The binder covers a largely strand-built face of a quercetin dioxygenase-like cupin family protein from Paracandidimonas soli, where exposed backbone and small side chains lie among charged and hydrophobic residues. All structures and binding effects here are inferred by computation, not measured.

Target: MKSISKLLGILGLAALVPLAQAYDSSKGDFLLQADQLQWEASAKTQRQLVHEDSAYRVKTVRLRIPPNTDLPPHGVKNGYFIATVISGTLQVGFGKTFEDGGLKTLPPGGVFSHPDSQEHYARTGAEPVVLQVTIIEGEKPEQRHAH

Starting antibody Fv: VH: DVQLQESGPSLVKPSQTLSLTCSVTGDSITSDMWSWIRKFPGNRLEYMGYVDYSGDSDYNPSLKSRISITRDTSKNQYYLDLNSVTTEDTATYYCANLQNHYWGQGTLVTVSA VL: DIVLTQSPATLSVTPGNSVSLSCRASQSIGKTLHWYQQKSHESPRLLIKYASQRHSGIPSRFSGSGSGTDFTLSINSVETEDFGMYFCQQGLQLPKTFGGGTKLEIK

Predicted complex (target, then binder):
Amino acid sequence: MKSISKLLGILGLAALVPLAQAYDSSKGDFLLQADQLQWEASAKTQRQLVHEDSAYRVKTVRLRIPPNTDLPPHGVKNGYFIATVISGTLQVGFGKTFEDGGLKTLPPGGVFSHPDSQEHYARTGAEPVVLQVTIIEGEKPEQRHAH
Amino acid sequence: DVQLQESGPSLVKPSQTLSLTCSVTGDSITSDMWSWIRKFPGNRLEYMGYVDYSGDSDYNPSLKSRISITRDTSKNQYYLDLNSVTTEDTATYYCANLQNHYWGQGTLVTVSA
Amino acid sequence: DIVLTQSPATLSVTPGNSVSLSCRASQSIGKTLHWYQQKSHESPRLLIKYASQRHSGIPSRFSGSGSGTDFTLSINSVETEDFGMYFCQQGLQLPKTFGGGTKLEIK
């Protein structure tokens, strides 16, 4: 840790910057503390952009789903995703029709995904849920359309 | 890549309803939030409202009595209807997904007798 | 609604000089402030997201700074293709709102 160690060596200063020194994301590497992520309104949910790289066609976001919310069937188009529950407990089901009986409970640390030919639906209970979702956009459509 | 394309009339008479279509390719409108934004002569931008992943809509309070934003998921399209237009509704109308910073090309709608 | 006030309304600049554009929010928005460029007859083009993150493909002469209520877009060594309108946009709360714009024009 190059620069951070030198800054800590001057501990006598009352105006020391907090421990976090952001990496220069223009170089492709990054390190972000949770409190450096910024929430953006997205209809009923809130969203944090964690990382994106257009050359690799990848995006990672965090989504905060408020309590008592149903999310109708949806999925990625021409791509792939992996979703991880960061906090709260999500109910998730697979299919193109929301069915209460299809919901399964997914507590923190739980992971789900499906092919882009499939959809999922979800529900939150009394507590909000934060998900981290990594999305990878598929390559050429001619190789992706053969479902 | 995601593309948004506005379509509809370029001229509307006062008191009529302005109706526009946004056609989306490369992403599904059943996810995220899909918006209408307009730019007036003089370059002021106004966020009009959205339709969300569940098909629910919400609108800028300044327009709430006159606006409707709806969608058709089978066509991957969403729509703007603005009722009772006046010459002050003359603007360039954009469909947009601001979370991903996607914008349509814009369509000028003139409200004139 | 969160009001964004941009200043100045117009900047006249000779190519090669540097400029700074201001955007002030009526309440704290953290860093959830985005900068767009719009040239005549074109769609808005994203330059800077989340106050300081340059969008992919944007020249390094564009940079952003600020947090809370005060934000700055800087253009180092303005080029002729940079003339046009610049808007800030907040994404923290609905309705999303835009600044009134700054017109960058040749001196």
């Amino acid at each position: 840790m190059k620069s951070i160690s030198k800054l800590l060596g001057i501990l006598g200063l009352a105006a020391l910057v907090p421990l976090a020194q952001a990496y220069d994301s223009s170089k492709g590497d990054f390190l972000l503390q949770a409190d450096q992520l910024q929430w953006e309104a997205s209809a009923k949910t809130q969203r944090q952009l964690v990382h994106e790289d257009s050359a690799y066609r990848v995006k990672t976001v965090r989504l905060r789903i408020p309590p008592n919310t149903d999310l109708p069937p949806h999925g990625v188009k021409n791509g792939y995703f992996i979703a991880t529950v960061i906090s709260g407990t999500l109910q998730v089901g697979f299919g193109k029709t929301f069915e209460d009986g299809g919901l399964k409970t997914l507590p923190p640390g739980g992971v789900f995904s499906h092919p882009d030919s499939q959809e999922h639906y979800a529900r939150t209970g009394a507590e909000p849920v934060v998900l981290q979702v990594t999305i990878i956009e598929g390559e050429k459509p001619e190789q992706r359309h053969a479902h | 890549d995601v593309q948004l394309q506005e379509s509809g009339p370029s001229l509307v008479k006062p008191s009529q309803t302005l109706s526009l279509t946004c056609s989306v390719t490369g992403d599904s409108i059943t996810s995220d939030m899909w918006s209408w934004i307009r730019k007036f002569p003089g370059n002021r931008l106004e966020y009009m409202g959205y339709v969300d992943y569940s098909g629910d809509s919400d609108y800028n309070p300044s327009l709430k009595s006159r606006i409707s934003i709806t969608r058709d998921t089978s066509k991957n399209q969403y729509y703007l209807d603005l009722n009772s237009v006046t010459t002050e509704d003359t603007a360039t109308y954009y469909c947009a997904n601001l979370q991903n910073h996607y914008w349509g090309q814009g369509t000028l709608v003139t409200v004139s007798a | 609604d969160i009001v964004l006030t941009q200043s100045p309304a117009t900047l006249s600049v000779t190519p090669g000089n540097s400029v700074s554009l201001s955007c002030r929010a009526s309440q704290s928005i953290g860093k959830t402030l985005h900068w767009y460029q719009q040239k005549s007859h074109e769609s808005p083009r994203l330059l800077i997201k989340y106050a300081s993150q340059r969008h992919s493909g944007i020249p390094s002469r564009f940079s952003g700074s600020g947090s809370g209520t005060d934000f700055t877009l800087s253009i180092n060594s303005v080029e002729t293709e940079d003339f046009g309108m610049y808007f800030c946009q907040q994404g923290l709360q609905l309705p999303k709102t835009f600044g009134g714009g700054t017109k960058l024009e040749i001196k």

Heavy- and light-chain residues carry H: and L:, and target residues have no prefix. Numbering is sequential along each chain. The light chain starts mainly along Gln38 to Ala41, while the heavy chain covers Ser42 to Arg47 and reaches Lys59 and Leu71.

## Design 1: CDR-H2 and CDR-L3

H:Asp52Val + L:Leu92Asn is predicted to diminish binding against the starting baseline. H:Asp52 rests against Ala43, which valine only grazes, and asparagine loses the leucine's faint contact with Trp39. The pose shifts, parting L:Leu94 from Ala43 and bringing H:Ser28 against Lys77. A looser fit around Ala43 may explain the loss.

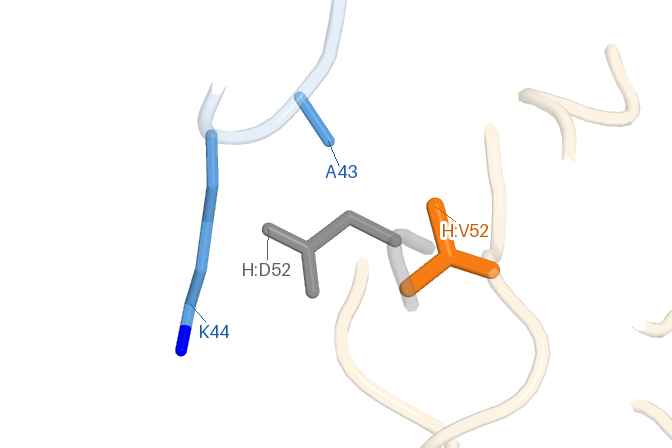
H:Asp52Val is shown near Ala43 and Lys44, with the old side chain gray, the new one orange and target residues blue. Dashes in these pictures mark polar contacts in a single prediction; the text counts only contacts that most of the models share.

## Design 2: The heavy-chain loops

H:Asp32Thr + H:Ser54Gly + H:Asn100Leu scores far below the baseline. Beforehand, H:Asp32 hydrogen-bonds to Ser42 and forms a salt bridge with Arg47, H:Asn100 hydrogen-bonds to Arg47 and Lys59, and H:Ser54 skims Pro72. The variant cannot be placed reliably, possibly because it strips polar partners from the basic patch formed by Arg47 and Lys59.

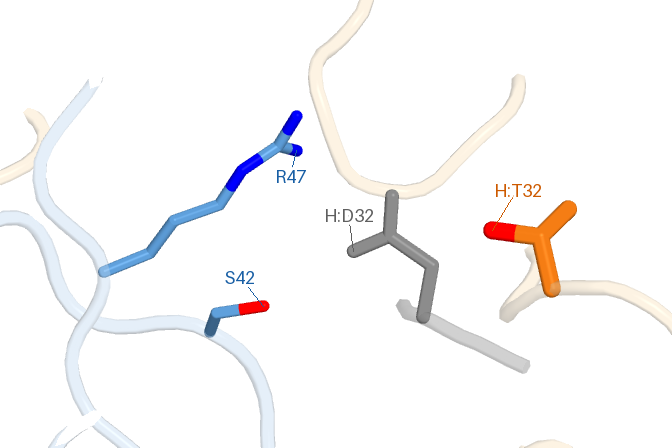
H:Asp32Thr is shown with Ser42 and Arg47.

## Design 3: CDR-H2 and CDR-L1

H:Tyr50Leu + L:Gly30Phe gives a large predicted loss. Leucine only brushes Ala43, where the tyrosine sits snugly, while phenylalanine adds contact with Gln38. In the shifted pose, H:Met33 leaves Ala43 and L:Thr32 loses its hold on Trp39 and Glu40. Either size change could be unsettling the fit along this strand.

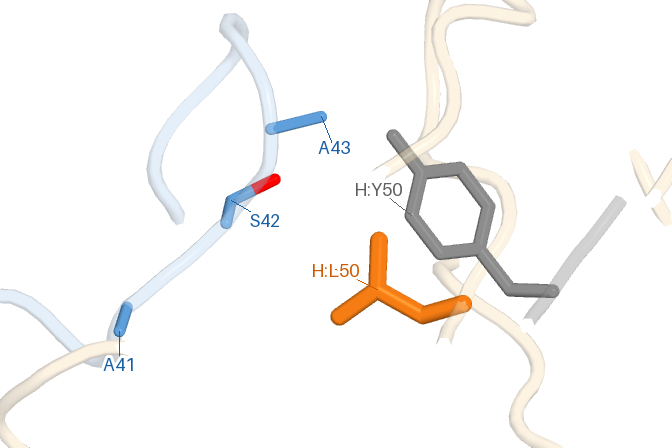
H:Tyr50Leu is shown beside Ala41, Ser42 and Ala43.

## Design 4: CDR-H1 and CDR-L3

With H:Ser28Thr + L:Leu94Trp, predicted binding is greatly reduced. Threonine makes fuller contact with Lys77, but tryptophan finds no lasting partner, whereas L:Leu94 lies against Ala41 and Ala43. The bulky ring probably does not fit the leucine's place.

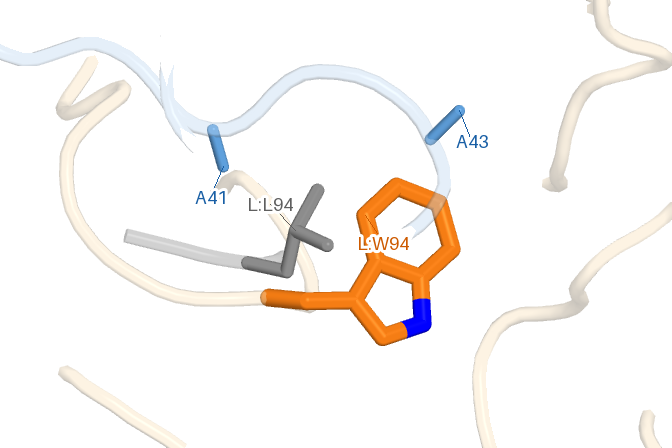
L:Leu94Trp is shown with Ala41 and Ala43.

## Design 5: A tyrosine and two lysines

H:Tyr50Met + L:Lys49Thr + L:Lys96Glu is predicted to be very harmful. In the baseline, H:Tyr50 meets Ala43, L:Lys49 lies along Leu49 and pairs with Glu52, and L:Lys96 pairs with Glu40 while hydrogen-bonding to the Ala41 backbone. No dependable pose emerges. Removing both salt bridges and facing Glu40 with another acid is a plausible cause.

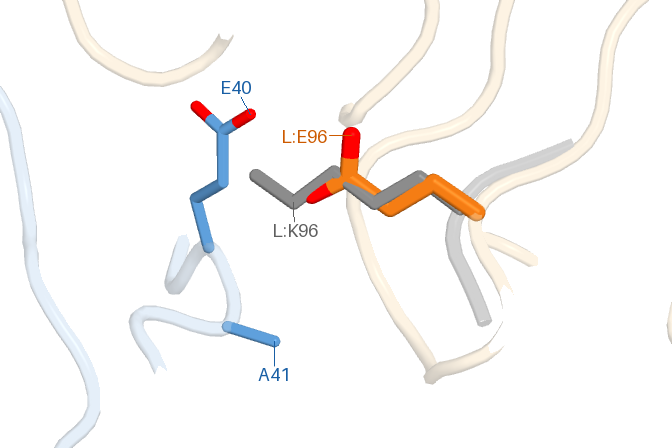
L:Lys96Glu is overlaid on the baseline pose beside Glu40 and Ala41.

## Design 6: CDR-L1 and CDR-L3

L:Gly30Asn + L:Gln93Glu is predicted to boost binding and becomes the baseline. Before and after, these positions only skim Gln38 and Ala41, respectively. Elsewhere, H:Ser54 gains a hydrogen bond to Lys44 and L:Leu94 loses contact with Ala43. The contacts do not clearly explain the gain.

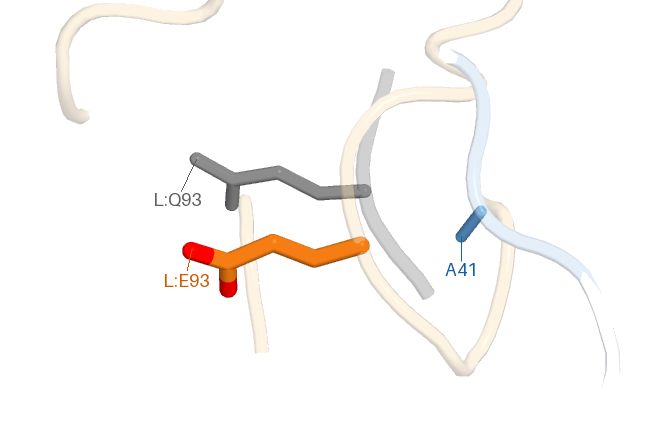
L:Gln93Glu is shown near Ala41.

## Design 7: CDR-H3 and CDR-L3

H:Asn100Gln + L:Lys96Glu scores far below the new baseline. Glutamine lengthens the amide that bonds to Arg47 and Lys59, while glutamate reverses the charge facing Glu40 and cannot donate the lysine's hydrogen bond to Ala41. As in design 5, the pose is uncertain. The shared L:Lys96Glu is the leading suspect, although it is never tested alone.

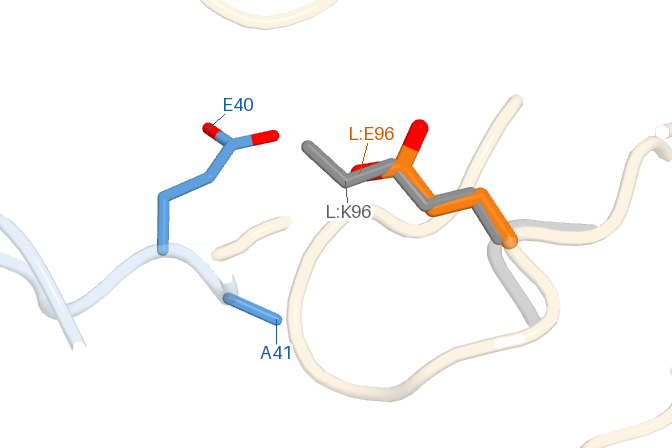
L:Lys96Glu is laid onto the baseline pose with Glu40 and Ala41.

## Design 8: CDR-H3 and CDR-L1

H:Gln99Asn + H:Asn100Asp + L:Thr32Val brings a predicted gain, and all three edits carry forward. H:Asp100 turns hydrogen bonds with Arg47 and Lys59 into salt bridges. The shorter H:Asn99 keeps a hydrogen bond to Ser42 and adds one from its own backbone to Arg47. L:Val32 stays against Glu40 but gives up the threonine's bond to the Trp39 backbone. Better charge matching at the basic patch likely contributes, though no edit is isolated.

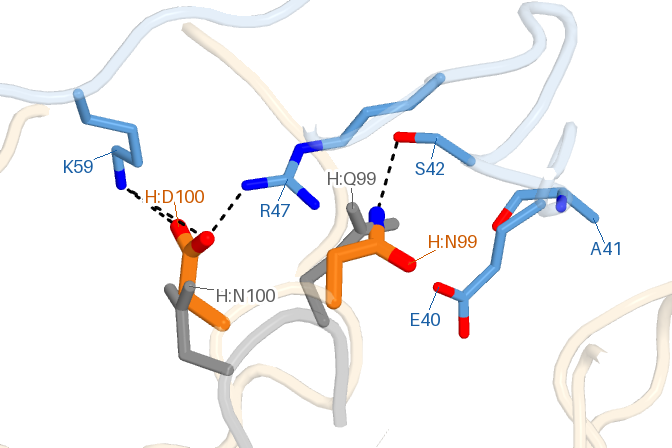
H:Gln99Asn + H:Asn100Asp is shown with Glu40, Ala41, Ser42, Arg47 and Lys59.

## Design 9: Within CDR-H2

H:Tyr50His + H:Asp52Lys + H:Tyr53Phe is predicted to diminish binding sharply. In the baseline, H:Tyr50 and H:Asp52 meet Ala43, and H:Tyr53 lies against Thr45 and Leu71. The variant has no trustworthy pose. Lysine may be repelled by nearby Lys44, and histidine may cover Ala43 less well.

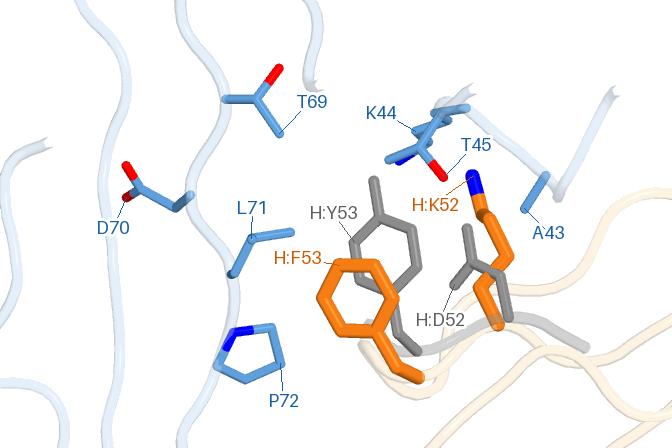
H:Asp52Lys + H:Tyr53Phe is overlaid on the baseline pose near Ala43, Lys44, Thr45 and Leu71.

## Design 10: Heavy loops and light framework

Predicted binding is reduced by H:Ser28Asp + H:Asp100Tyr + L:Lys49Thr. Tyrosine hydrogen-bonds to Arg47 and leans on Lys59 and Val61, but forfeits the aspartate's salt bridges. Threonine loses the lysine's contacts with Leu49 and Glu52, and H:Asp28, still against Lys77, brings negative charge near Glu119. These electrostatic costs seem to outweigh a regained bridge between H:Asp32 and Arg47.

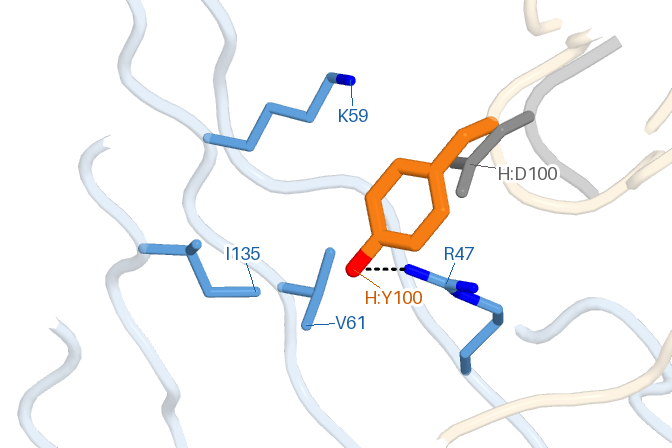
H:Asp100Tyr is shown among Arg47, Lys59, Val61 and Ile135.

## Design 11: Within CDR-H1

H:Ser31Phe + H:Asp32Gly scores above the baseline and replaces it. Where serine only grazes His74, phenylalanine settles against Leu63, Leu71 and His74. Glycine drops the aspartate's hydrogen bond to Ser42, while H:Asn99 gains contact with Ser42 and a bond to the Ala41 backbone. Covering the hydrophobic patch probably helps, and glycine may give the loop room to do so.

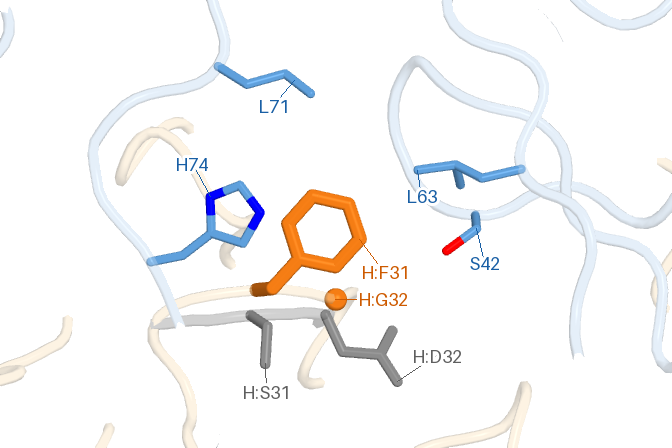
H:Ser31Phe + H:Asp32Gly is shown with Ser42, Leu63, Leu71 and His74.

## Design 12: CDR-H1 and CDR-H3

H:Met33Leu + H:Asn99Tyr produces a large predicted loss. Leucine preserves the methionine's contacts with Ser42 and Ala43. Tyrosine lies against Glu40 and Arg47, but the hydrogen bonds from H:Asn99 to Ala41, Ser42 and Arg47 disappear. This suggests that a compact polar side chain suits the site better than a ring.

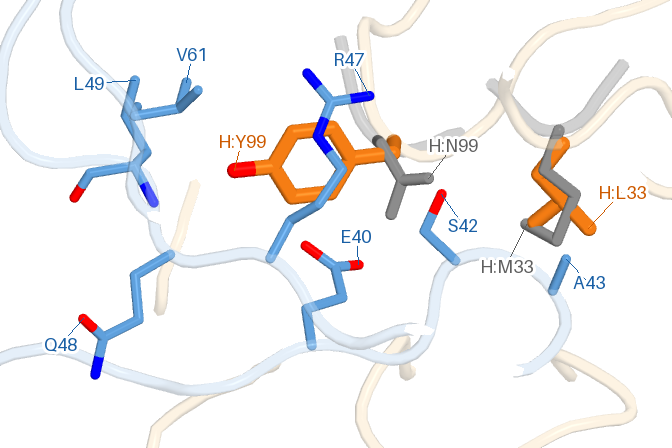
H:Met33Leu + H:Asn99Tyr is shown near Glu40, Ser42, Ala43 and Arg47.

## Design 13: CDR-H2, CDR-L1 and CDR-L3

H:Tyr59Val + L:Lys31Val + L:Pro95Arg is predicted to be strongly harmful. L:Val31 keeps the contact with Gln38, and the other two positions have no stable target contact before or after. Yet L:Lys96 loses its bridge to Glu40, and H:Asn99 its backbone bond to Arg47. The damage may be indirect, with removal of the proline perhaps reshaping the loop that presents L:Lys96.

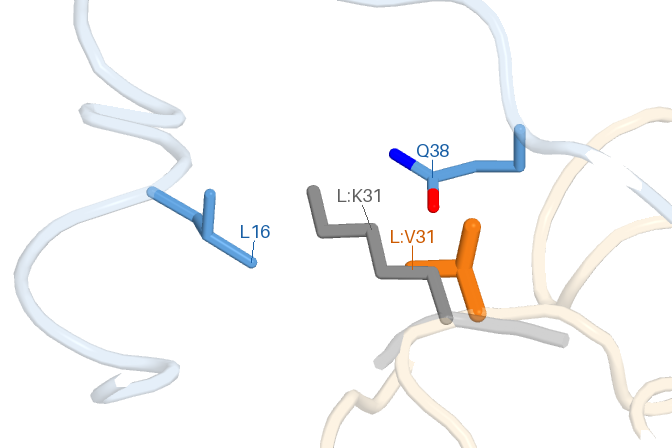
L:Lys31Val is shown with Leu16 and Gln38.

## Design 14: CDR-L2 and CDR-L3

L:Tyr50Leu + L:Leu92Phe leaves predicted binding about unchanged, and the baseline stays. L:Leu50 still meets Glu40 and Leu49, but loses the Gln38 contact and the hydrogen bond to Glu40. L:Phe92 only brushes Trp39 and Ala41, without the earlier backbone bond to Ala41. The contacts do not show why these losses are tolerated.

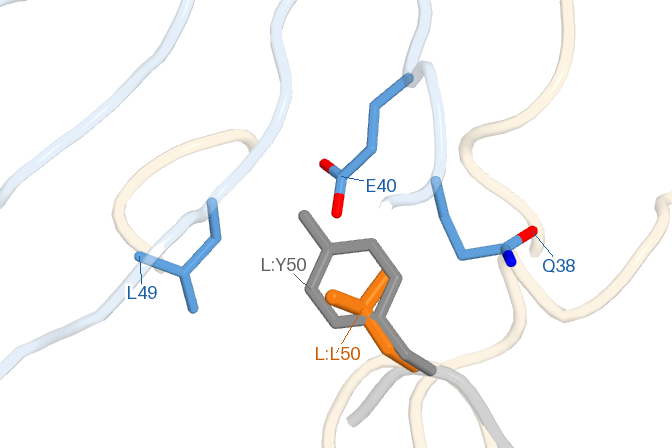
L:Tyr50Leu is shown with Gln38, Glu40 and Leu49.

## The resulting binder

Design 11 is the best overall and scores far above the start. It carries H:Ser31Phe + H:Asp32Gly + H:Gln99Asn + H:Asn100Asp + L:Gly30Asn + L:Thr32Val + L:Gln93Glu, and its interface is predicted with confidence.

Final sequence: VH: DVQLQESGPSLVKPSQTLSLTCSVTGDSITFGMWSWIRKFPGNRLEYMGYVDYSGDSDYNPSLKSRISITRDTSKNQYYLDLNSVTTEDTATYYCANLNDHYWGQGTLVTVSA VL: DIVLTQSPATLSVTPGNSVSLSCRASQSINKVLHWYQQKSHESPRLLIKYASQRHSGIPSRFSGSGSGTDFTLSINSVETEDFGMYFCQQGLELPKTFGGGTKLEIK

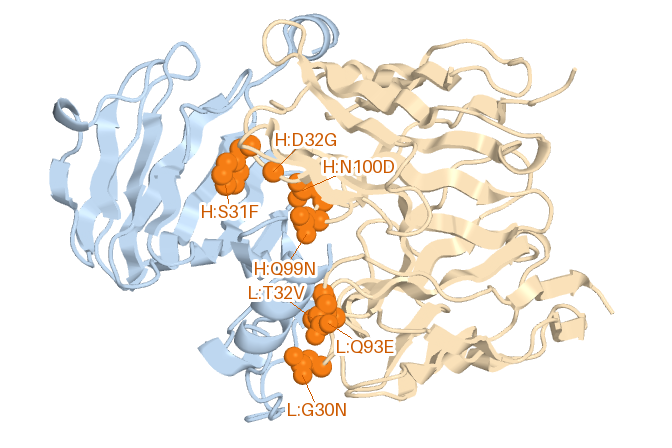
The final complex shows the target in pale blue, the binder in pale orange and side chains that differ from the start as orange spheres.

The predictions favor matched charges: an acid at H:100 for Arg47 and Lys59, lysine at L:96 for Glu40 and at L:49 for Glu52, and acids at H:52 and H:56 near Lys44. They also favor a short amide at H:99 bonding to Ala41 and Ser42, and an aromatic ring at H:31 over Leu63, Leu71 and His74, paired with glycine at H:32. H:Tyr50 and L:Leu94 appear worth keeping against Ala43, while L:50 and L:92 show some tolerance.

Because every edit comes with others, these preferences remain inferences. The predictions argue against reversing charge at L:96 or H:52, placing large rings at H:99, H:100 or L:94, and, more tentatively, replacing L:Pro95.